The target was an Ig-like V-type domain of the bovine polymeric immunoglobulin receptor, which carries polymeric antibodies across epithelia. The site comprised parts of its strands and the adjoining loops, and the binder was an antibody Fv.

Target sequence: GRTVTINCPFTRANSEKRKSLCKKTIQDCFQVVDSTGYVSNSYKDRAHISILGTNTLVFSVVINRVKLSDAGMYVCQAGDDAKADKINIDLQV

Starting design: VH: QVQLVQSGAEVKKPGASVKVSCKASGYNLTDYPMHWVRQAPGQGLEWMGRIQNGFDNIKYAPRLQDRVTMTRDTSTSTVYMELSSLRSEDTAVYYCARVEGEGSPNIAYWGQGTTVTVSS VL: DVVMTQSPLSLPVTLGQPASISCKSSQSLVDSNGKTYLNWFQQRPGQSPRRLIYEASNRDSGVPDRFSGSGSGTDFTLKISRVEAEDVGVYYCMQALKSPNTFGQGTRLEIK

Here is the predicted structure of the unmutated complex.
Amino acid sequence: GRTVTINCPFTRANSEKRKSLCKKTIQDCFQVVDSTGYVSNSYKDRAHISILGTNTLVFSVVINRVKLSDAGMYVCQAGDDAKADKINIDLQV
Amino acid sequence: QVQLVQSGAEVKKPGASVKVSCKASGYNLTDYPMHWVRQAPGQGLEWMGRIQNGFDNIKYAPRLQDRVTMTRDTSTSTVYMELSSLRSEDTAVYYCARVEGEGSPNIAYWGQGTTVTVSS
Amino acid sequence: DVVMTQSPLSLPVTLGQPASISCKSSQSLVDSNGKTYLNWFQQRPGQSPRRLIYEASNRDSGVPDRFSGSGSGTDFTLKISRVEAEDVGVYYCMQALKSPNTFGQGTRLEIK
Repeated sequence: GRTVTINCPFTRANSEKRKSLCKKTIQDCFQVVDSTGYVSNSYKDRAHISILGTNTLVFSVVINRVKLSDAGMYVCQAGDDAKADKINIDLQV
Repeated sequence: QVQLVQSGAEVKKPGASVKVSCKASGYNLTDYPMHWVRQAPGQGLEWMGRIQNGFDNIKYAPRLQDRVTMTRDTSTSTVYMELSSLRSEDTAVYYCARVEGEGSPNIAYWGQGTTVTVSS
Repeated sequence: DVVMTQSPLSLPVTLGQPASISCKSSQSLVDSNGKTYLNWFQQRPGQSPRRLIYEASNRDSGVPDRFSGSGSGTDFTLKISRVEAEDVGVYYCMQALKSPNTFGQGTRLEIK
């Protein structure tokens, strides 16, 4: 039942763009949560995204009640085009 | 009770385009990738591509990438596959297909198929 | 692309007898966690494909226990312990490890 926080830096150029977190699978990156209000079913009521403000240039995703199946590689993303910020995060459980 | 219901058969001339629809029910369209697979008469299955929500949301088979377009309309729970510059070898049954669950690449559910015939 | 090769391509079988279909991949289908991305589908005449086996050896819901899958790495087998009339159709293996997903050529099973 533990909680983890993923902090996702982004550049000022993408400050006003959609922020999202996805979990890498073997062929794809499965969308977990984004700043438009989307949350996947398997993370419903467990994953929450917040944007800490334009001056900090960081958004956070909190995952409550972490399961062994949540472990793995995630991608933080700010923006949706070729200029998007992307950061790989290894979540250990 | 996942159901994938596709649009009806199409007859097209070479050089035209076809747009096949796949209406999904029993789940939220944005939660899973939708794949397209085709089958020429008497031939095997050929993967065409898939569309999903989020990052890297569309992948096409390299052989088809210049002619295939996949889109979706979440308000009608429908995925579309459009193939342009049709040739006789594009005559096939076209299937939409959904993976078994979130994060899985394994196809588990198939539409009924849409026959597309390309003839002069 | 991962090449999937099935044999035989044509498989006439006597009712009640076993059948075995081979599928070989041009590269390993096992990921770093040991999971195998090989699936088997049955396509009866005039119908859409139906999944039989996922992850090499797991029977899908509603699939009779006379169907079994085995193998790992690059060599896979689908077996039918006792062929019945409703088993007529074409059987396909598919790899789901790498994009583009690729299918074997198909094995046509017929009652002789």

All structures and binding outcomes were computed, and none was tested by experiment. Numbering is sequential along each chain, and residues without a heavy-chain or light-chain label belong to the target.

The first candidate carried heavy-chain Asn53→Asp, at a CDR-H2 position that grazed target Gln31 and Tyr38. It ranked worse than the starting design, which remained the incumbent, or best design so far. The aspartate lay loosely against Tyr38, Ser40 and Asn41, and the binder shifted, losing hydrogen bonds to Tyr38 and the Asn41 backbone. A negative charge may have suited this uncharged patch poorly.

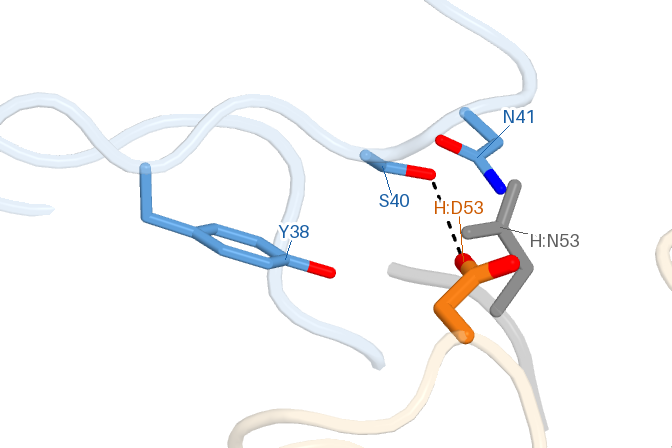
Heavy-chain Asn53→Asp near target Tyr38, Ser40 and Asn41, with the old side chain gray, the new one orange and target residues blue. Here and below, any dashes link polar atoms that lie close in one sampled model; the discussion ignores those that don't recur across predictions.

Light-chain Leu97→Phe enlarged a CDR-L3 residue that rested against Ile26. Predicted binding was stronger, and this candidate became the incumbent. The ring kept that contact, probably covering the hydrophobic isoleucine more fully, and the backbone of light-chain Ser99 gained a hydrogen bond to Gln27.

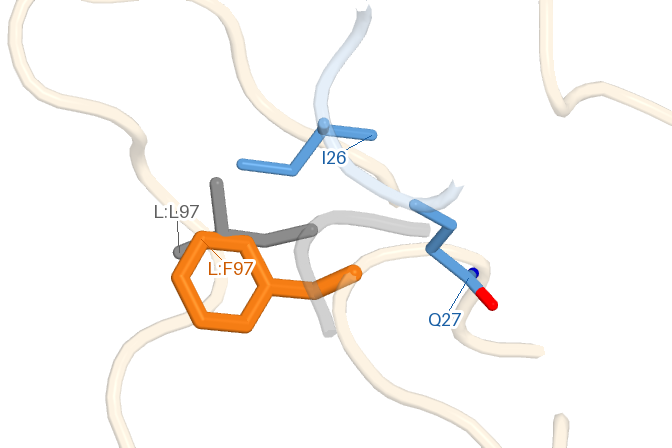
Light-chain Leu97→Phe beside target Ile26 and Gln27.

Heavy-chain Asn53→Asp/Gly54→Glu was combined with light-chain Phe97→Thr, replacing two residues at the edge of Gln31 and the ring on Ile26. The candidate ranked far worse. It could not be placed reliably on the target, so no contacts were available to apportion blame.

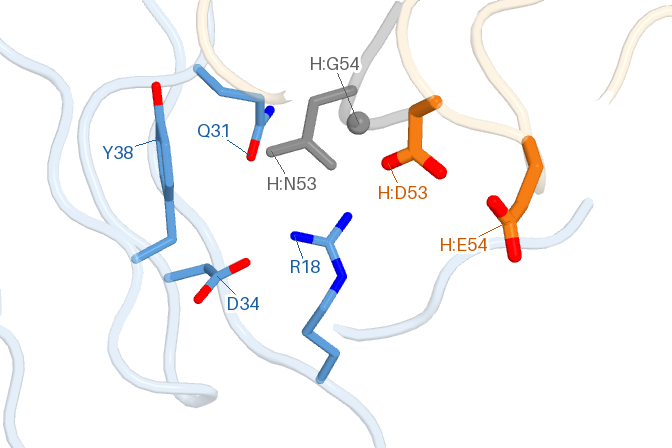
Heavy-chain Asn53→Asp/Gly54→Glu overlaid on the earlier pose, with target Arg18, Gln31, Asp34 and Tyr38.

Heavy-chain Asn57→Lys altered a CDR-H2 residue with no consistent target contact. The mutation was predicted to boost binding and was carried forward. The lysine sat near the similarly charged Arg18, which did not explain the gain. Heavy-chain Phe55 newly reached Cys29, so the benefit may have been indirect.

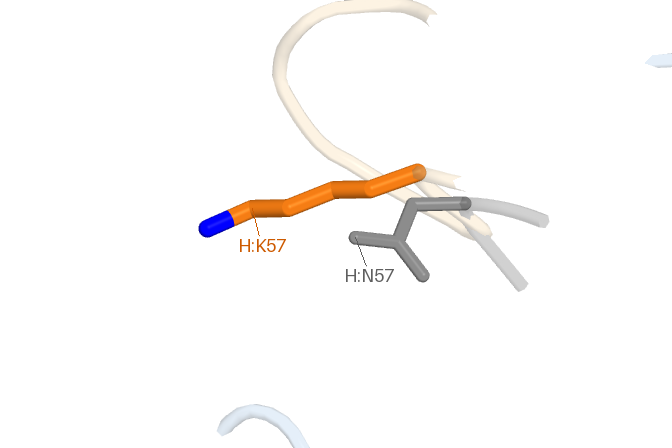
Heavy-chain Asn57→Lys, with no target residue close enough to draw.

Heavy-chain Phe55→Arg replaced a CDR-H2 ring that lay against Cys22, Cys29, Gln77 and Lys86. Predicted binding was weaker. Arginine still met both cysteines but lost Gln77 and brought a positive charge near Lys86, a likely source of repulsion.

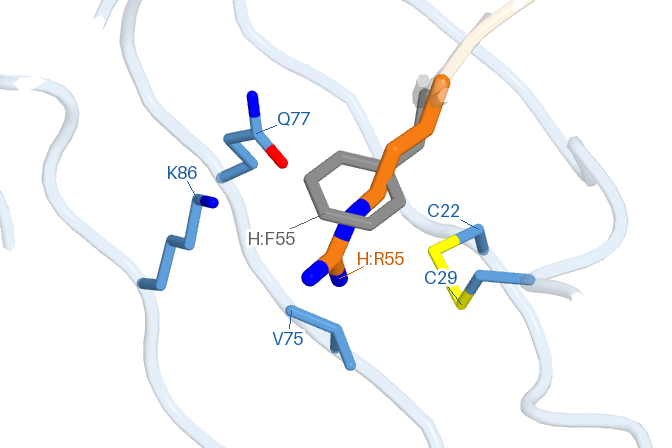
Heavy-chain Phe55→Arg among target Cys22, Cys29, Gln77 and Lys86.

The next candidate joined heavy-chain Gln52→Tyr/Gly103→Ser to light-chain Ala96→Tyr. The glutamine had brushed Asp28 and Cys29, the glycine had brushed Thr25 and Phe30, and the alanine backbone had hydrogen-bonded to Gln27. Together the mutations were predicted to diminish binding sharply. Heavy-chain Tyr52 settled against Phe30 and the other two positions kept their contacts, but light-chain Ser99 lost its bond to Gln27 and heavy-chain Glu102 its packing against Ser42. Crowding was plausible, although no single mutation could be blamed.

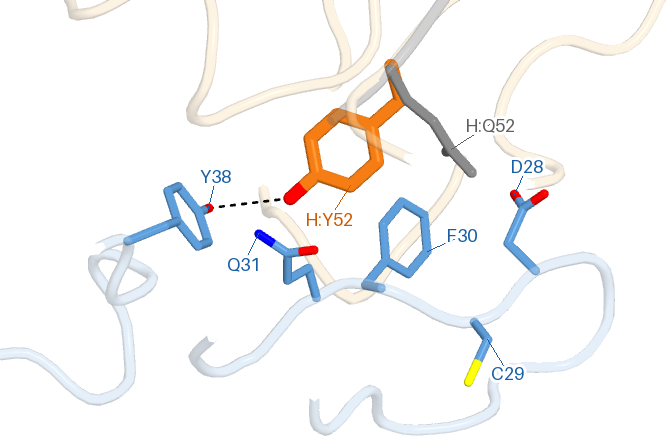
Heavy-chain Gln52→Tyr near target Asp28, Cys29 and Phe30.

Heavy-chain Gly103→Glu added an acidic side chain where CDR-H3 skimmed Thr25 and Phe30. This candidate ranked worse, even though the glutamate formed a salt bridge with Lys23 and leaned on Phe30. Heavy-chain Asp31 lost its hydrogen bond to Tyr38, suggesting that fitting the side chain carried a cost elsewhere.

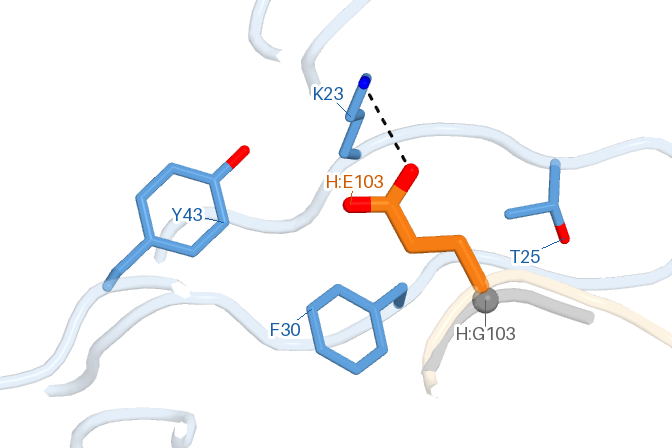
Heavy-chain Gly103→Glu with target Lys23, Thr25, Phe30 and Tyr43.

Heavy-chain Asp31→Tyr/Gln52→His/Asn53→Thr changed the CDR-H1 hydrogen-bond partner of Tyr38 and two CDR-H2 residues in marginal contact with Asp28, Cys29, Gln31 and Tyr38. Predicted binding was essentially unchanged, and the incumbent stayed. The new tyrosine spread over Tyr38, Ser40 and Asn41, the histidine grazed Asp28, and the threonine made no lasting contact. Added packing may have offset the polar losses, which included the salt bridge from heavy-chain Lys59 to Asp28.

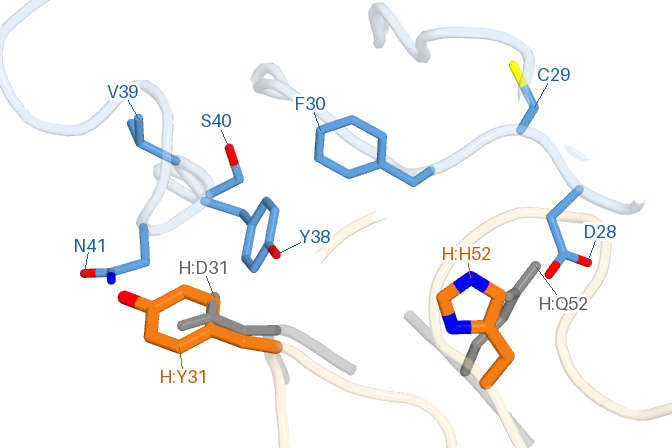
Heavy-chain Asp31→Tyr/Gln52→His near target Asp28, Tyr38, Ser40 and Asn41.

With heavy-chain Gly103→Tyr, a large ring replaced the glycine bordering Thr25 and Phe30. Predicted binding was much weaker. The tyrosine packed against both residues, but the binder moved, separating heavy-chain Asp31 from Tyr38 and heavy-chain Phe55 from Cys29 and Gln77. The ring was probably too bulky for the original pose, and new CDR-H2 contacts with Cys29 and Phe30 did not compensate.

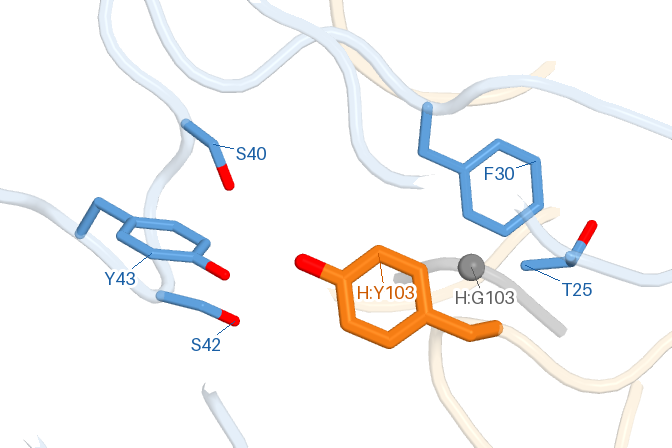
Heavy-chain Gly103→Tyr beside target Thr25, Phe30 and Tyr43.

Light-chain Phe97→Asn exchanged the ring covering Ile26 for a small polar amide. It ranked worse. Asparagine made only glancing contact with Ile26 and Gln27, and light-chain Ser99 lost its bond to Gln27. Although light-chain Asp31 now touched Ile26, the result supported a preference for a large hydrophobic partner there.

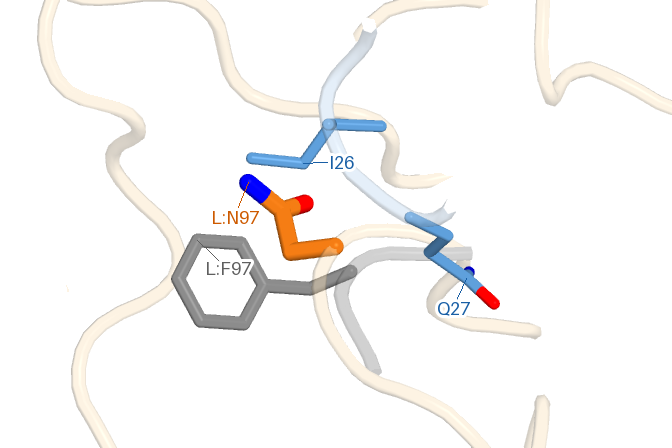
Light-chain Phe97→Asn beside target Ile26 and Gln27.

Heavy-chain Phe55→Pro removed the aromatic group spanning Cys22, Cys29, Gln77 and Lys86. The mutation was predicted to diminish binding. Proline retained only Cys22, and its rigid backbone may have kept the loop from making up for the lost packing.

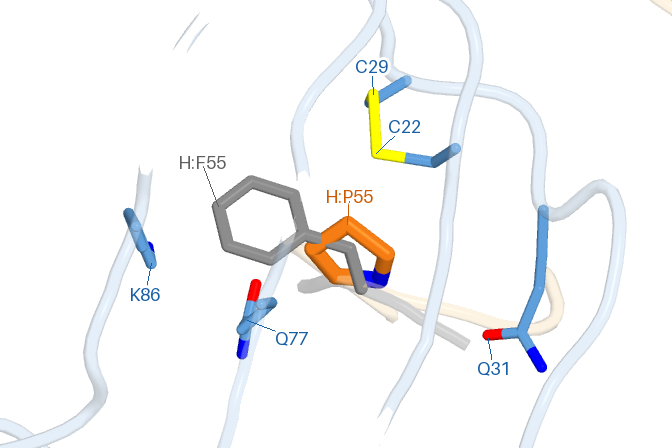
Heavy-chain Phe55→Pro with target Cys22, Cys29, Gln77 and Lys86.

Heavy-chain Gly54→Ala added a methyl group where CDR-H2 passed close to Arg18 and Gln31. Predicted binding was weaker than the incumbent's. Alanine found no stable partner, while heavy-chain Phe55 traded Cys29 for Arg18. The loop may have depended on a conformation that glycine adopts more easily.

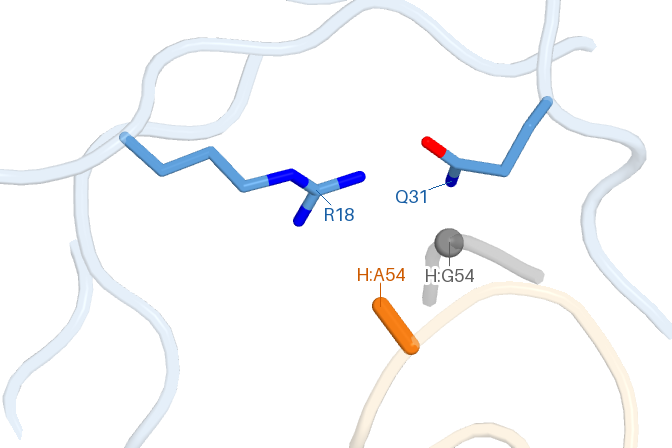
Heavy-chain Gly54→Ala near target Arg18 and Gln31.

In CDR-H3, heavy-chain Pro105→Glu replaced another residue that rested on Ile26. This candidate ranked far worse. The glutamate kept that contact and hydrogen-bonded to Thr25 and the Gln27 backbone, but its charge lay close to Asp28. Repulsion, perhaps with the loss of proline's rigidity, apparently outweighed the added bonds.

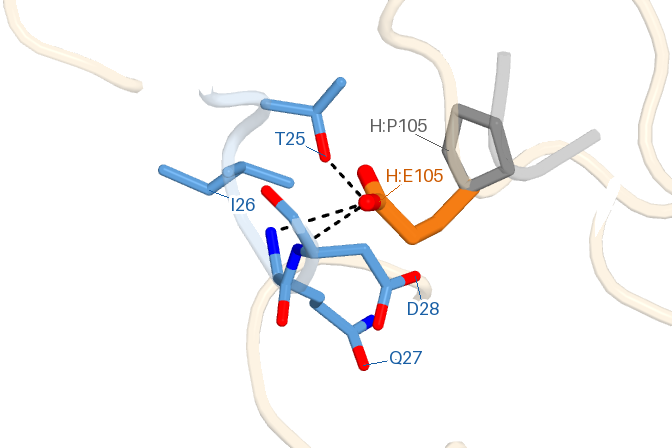
Heavy-chain Pro105→Glu with target Thr25, Ile26, Gln27 and Asp28.

Heavy-chain Lys59→Tyr replaced a CDR-H2 residue that formed a salt bridge with Asp28 and a hydrogen bond to the Gln27 backbone. The candidate ranked about level with the incumbent and was not kept. Tyrosine lay against Asp28, and new hydrogen bonds joined heavy-chain Arg50 to Gln27 and heavy-chain Asn53 to the Gln31 backbone. These seemed to balance the loss of the lysine's bonds and of contacts with Tyr38, Cys29 and Gln77.

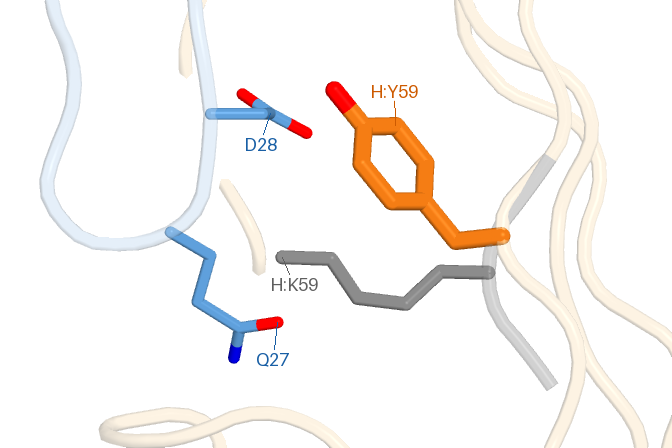
Heavy-chain Lys59→Tyr beside target Gln27 and Asp28.

Heavy-chain Gly103→Met put a flexible hydrophobic side chain where glycine had lightly touched Thr25 and Phe30. Predicted binding was weaker. Methionine contacted Lys23, Thr25, Phe30 and Tyr43, yet hydrogen bonds to Tyr38 and the Asn41 backbone disappeared, as did packing against Cys29. Local gains again appeared to disturb the rest of the interface.

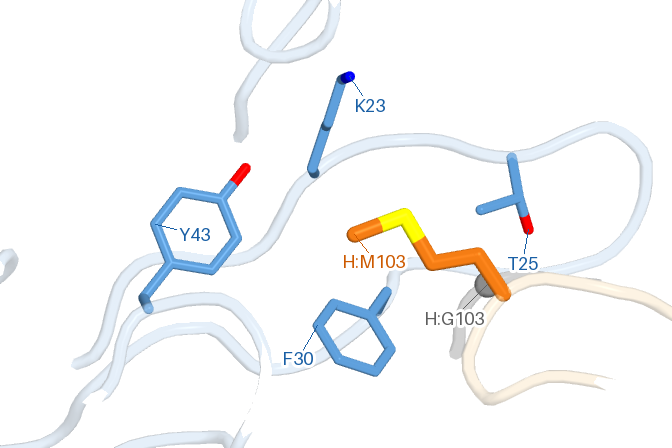
Heavy-chain Gly103→Met among target Lys23, Thr25, Phe30 and Tyr43.

Heavy-chain Phe55→Gly/Asp56→Gly/Gly103→Glu replaced the ring on Cys22, Cys29, Gln77 and Lys86, an aspartate without a regular partner, and the glycine near Thr25 and Phe30. The combination ranked better and became the incumbent. Both new glycines skimmed Arg18 and Gln31, while the glutamate paired with Lys23 and lay against Phe30. Heavy-chain Asn53 now packed against Phe30 and Gln31 and hydrogen-bonded to the Gln31 backbone, although heavy-chain Glu102 gave up some contact with Asn41 and Ser42. Because the same glutamate alone had ranked worse, the glycine pair evidently mattered, perhaps by letting a smaller, more flexible CDR-H2 settle against the target. Neither glycine was tested separately, and whether the pair needed the glutamate remained unknown.

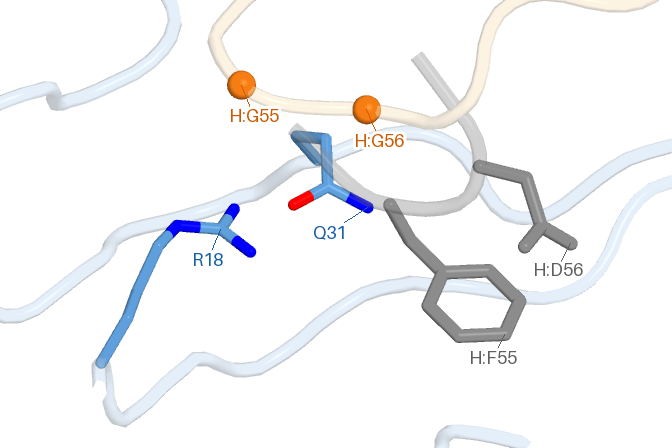
Heavy-chain Phe55→Gly/Asp56→Gly near target Arg18 and Gln31, with the old binder overlaid on the new pose.

Heavy-chain Pro33→Ala changed a CDR-H1 residue that had no persistent contact with the target. Predicted binding was about the same, and the mutation was not adopted. Alanine likewise stayed out of contact, and new hydrogen bonds from heavy-chain Gln52 to the Cys29 backbone and from light-chain Ser99 to Gln27 brought no evident advantage.

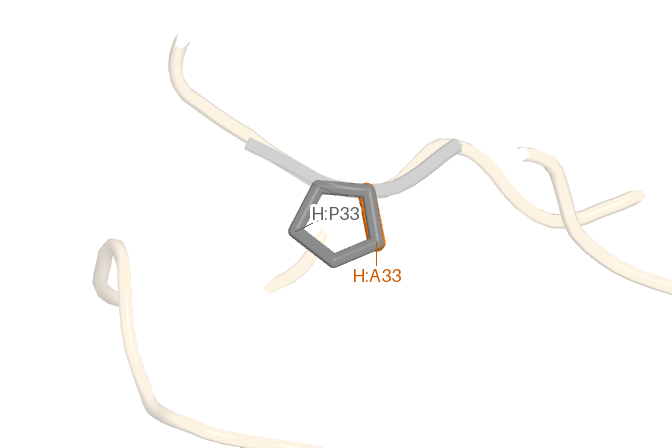
Heavy-chain Pro33→Ala, with no target residue near enough to show.

The best design overall carried heavy-chain Phe55→Gly/Asp56→Gly/Asn57→Lys/Gly103→Glu and light-chain Leu97→Phe. It ranked far better than the starting design, and its interface was predicted with confidence.

Final design: VH: QVQLVQSGAEVKKPGASVKVSCKASGYNLTDYPMHWVRQAPGQGLEWMGRIQNGGGKIKYAPRLQDRVTMTRDTSTSTVYMELSSLRSEDTAVYYCARVEGEESPNIAYWGQGTTVTVSS VL: DVVMTQSPLSLPVTLGQPASISCKSSQSLVDSNGKTYLNWFQQRPGQSPRRLIYEASNRDSGVPDRFSGSGSGTDFTLKISRVEAEDVGVYYCMQAFKSPNTFGQGTRLEIK

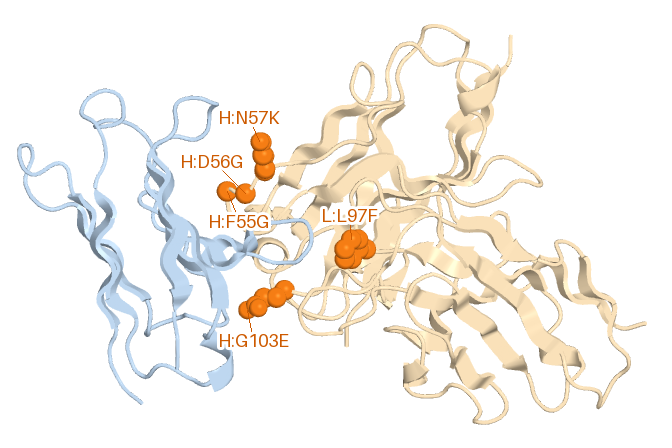
The final complex, with the target pale blue, the binder pale orange and side chains that differ from the start as orange spheres.

Taken together, the predictions favored a binder that enclosed the target loop from Ile26 to Asp28. Ile26 took hydrophobic cover from heavy-chain Pro105 and light-chain Tyr37 and Phe97, the last outranking both leucine and asparagine. Gln27 took hydrogen bonds from light-chain Asn101 and the backbones of light-chain Ala96 and Ser99, while Asp28 paired with basic heavy-chain Arg50 and polar heavy-chain Gln52. Beyond that loop, neutral heavy-chain Asn53 met Phe30, Gln31 and Tyr38, and acidic heavy-chain Asp31, Glu102 and Glu103 engaged Tyr38, Ser42 and Lys23, respectively.

The predictions also favored glycine at heavy-chain position 54, and accepted glutamate at heavy-chain position 103 only alongside glycines at 55 and 56. They disfavored an acid at heavy-chain position 53 or 105, arginine or proline at heavy-chain position 55, and added bulk at heavy-chain position 103 on its own. Extra contacts at a mutated residue were a poor guide when they came with a nearby like charge or displaced contacts elsewhere.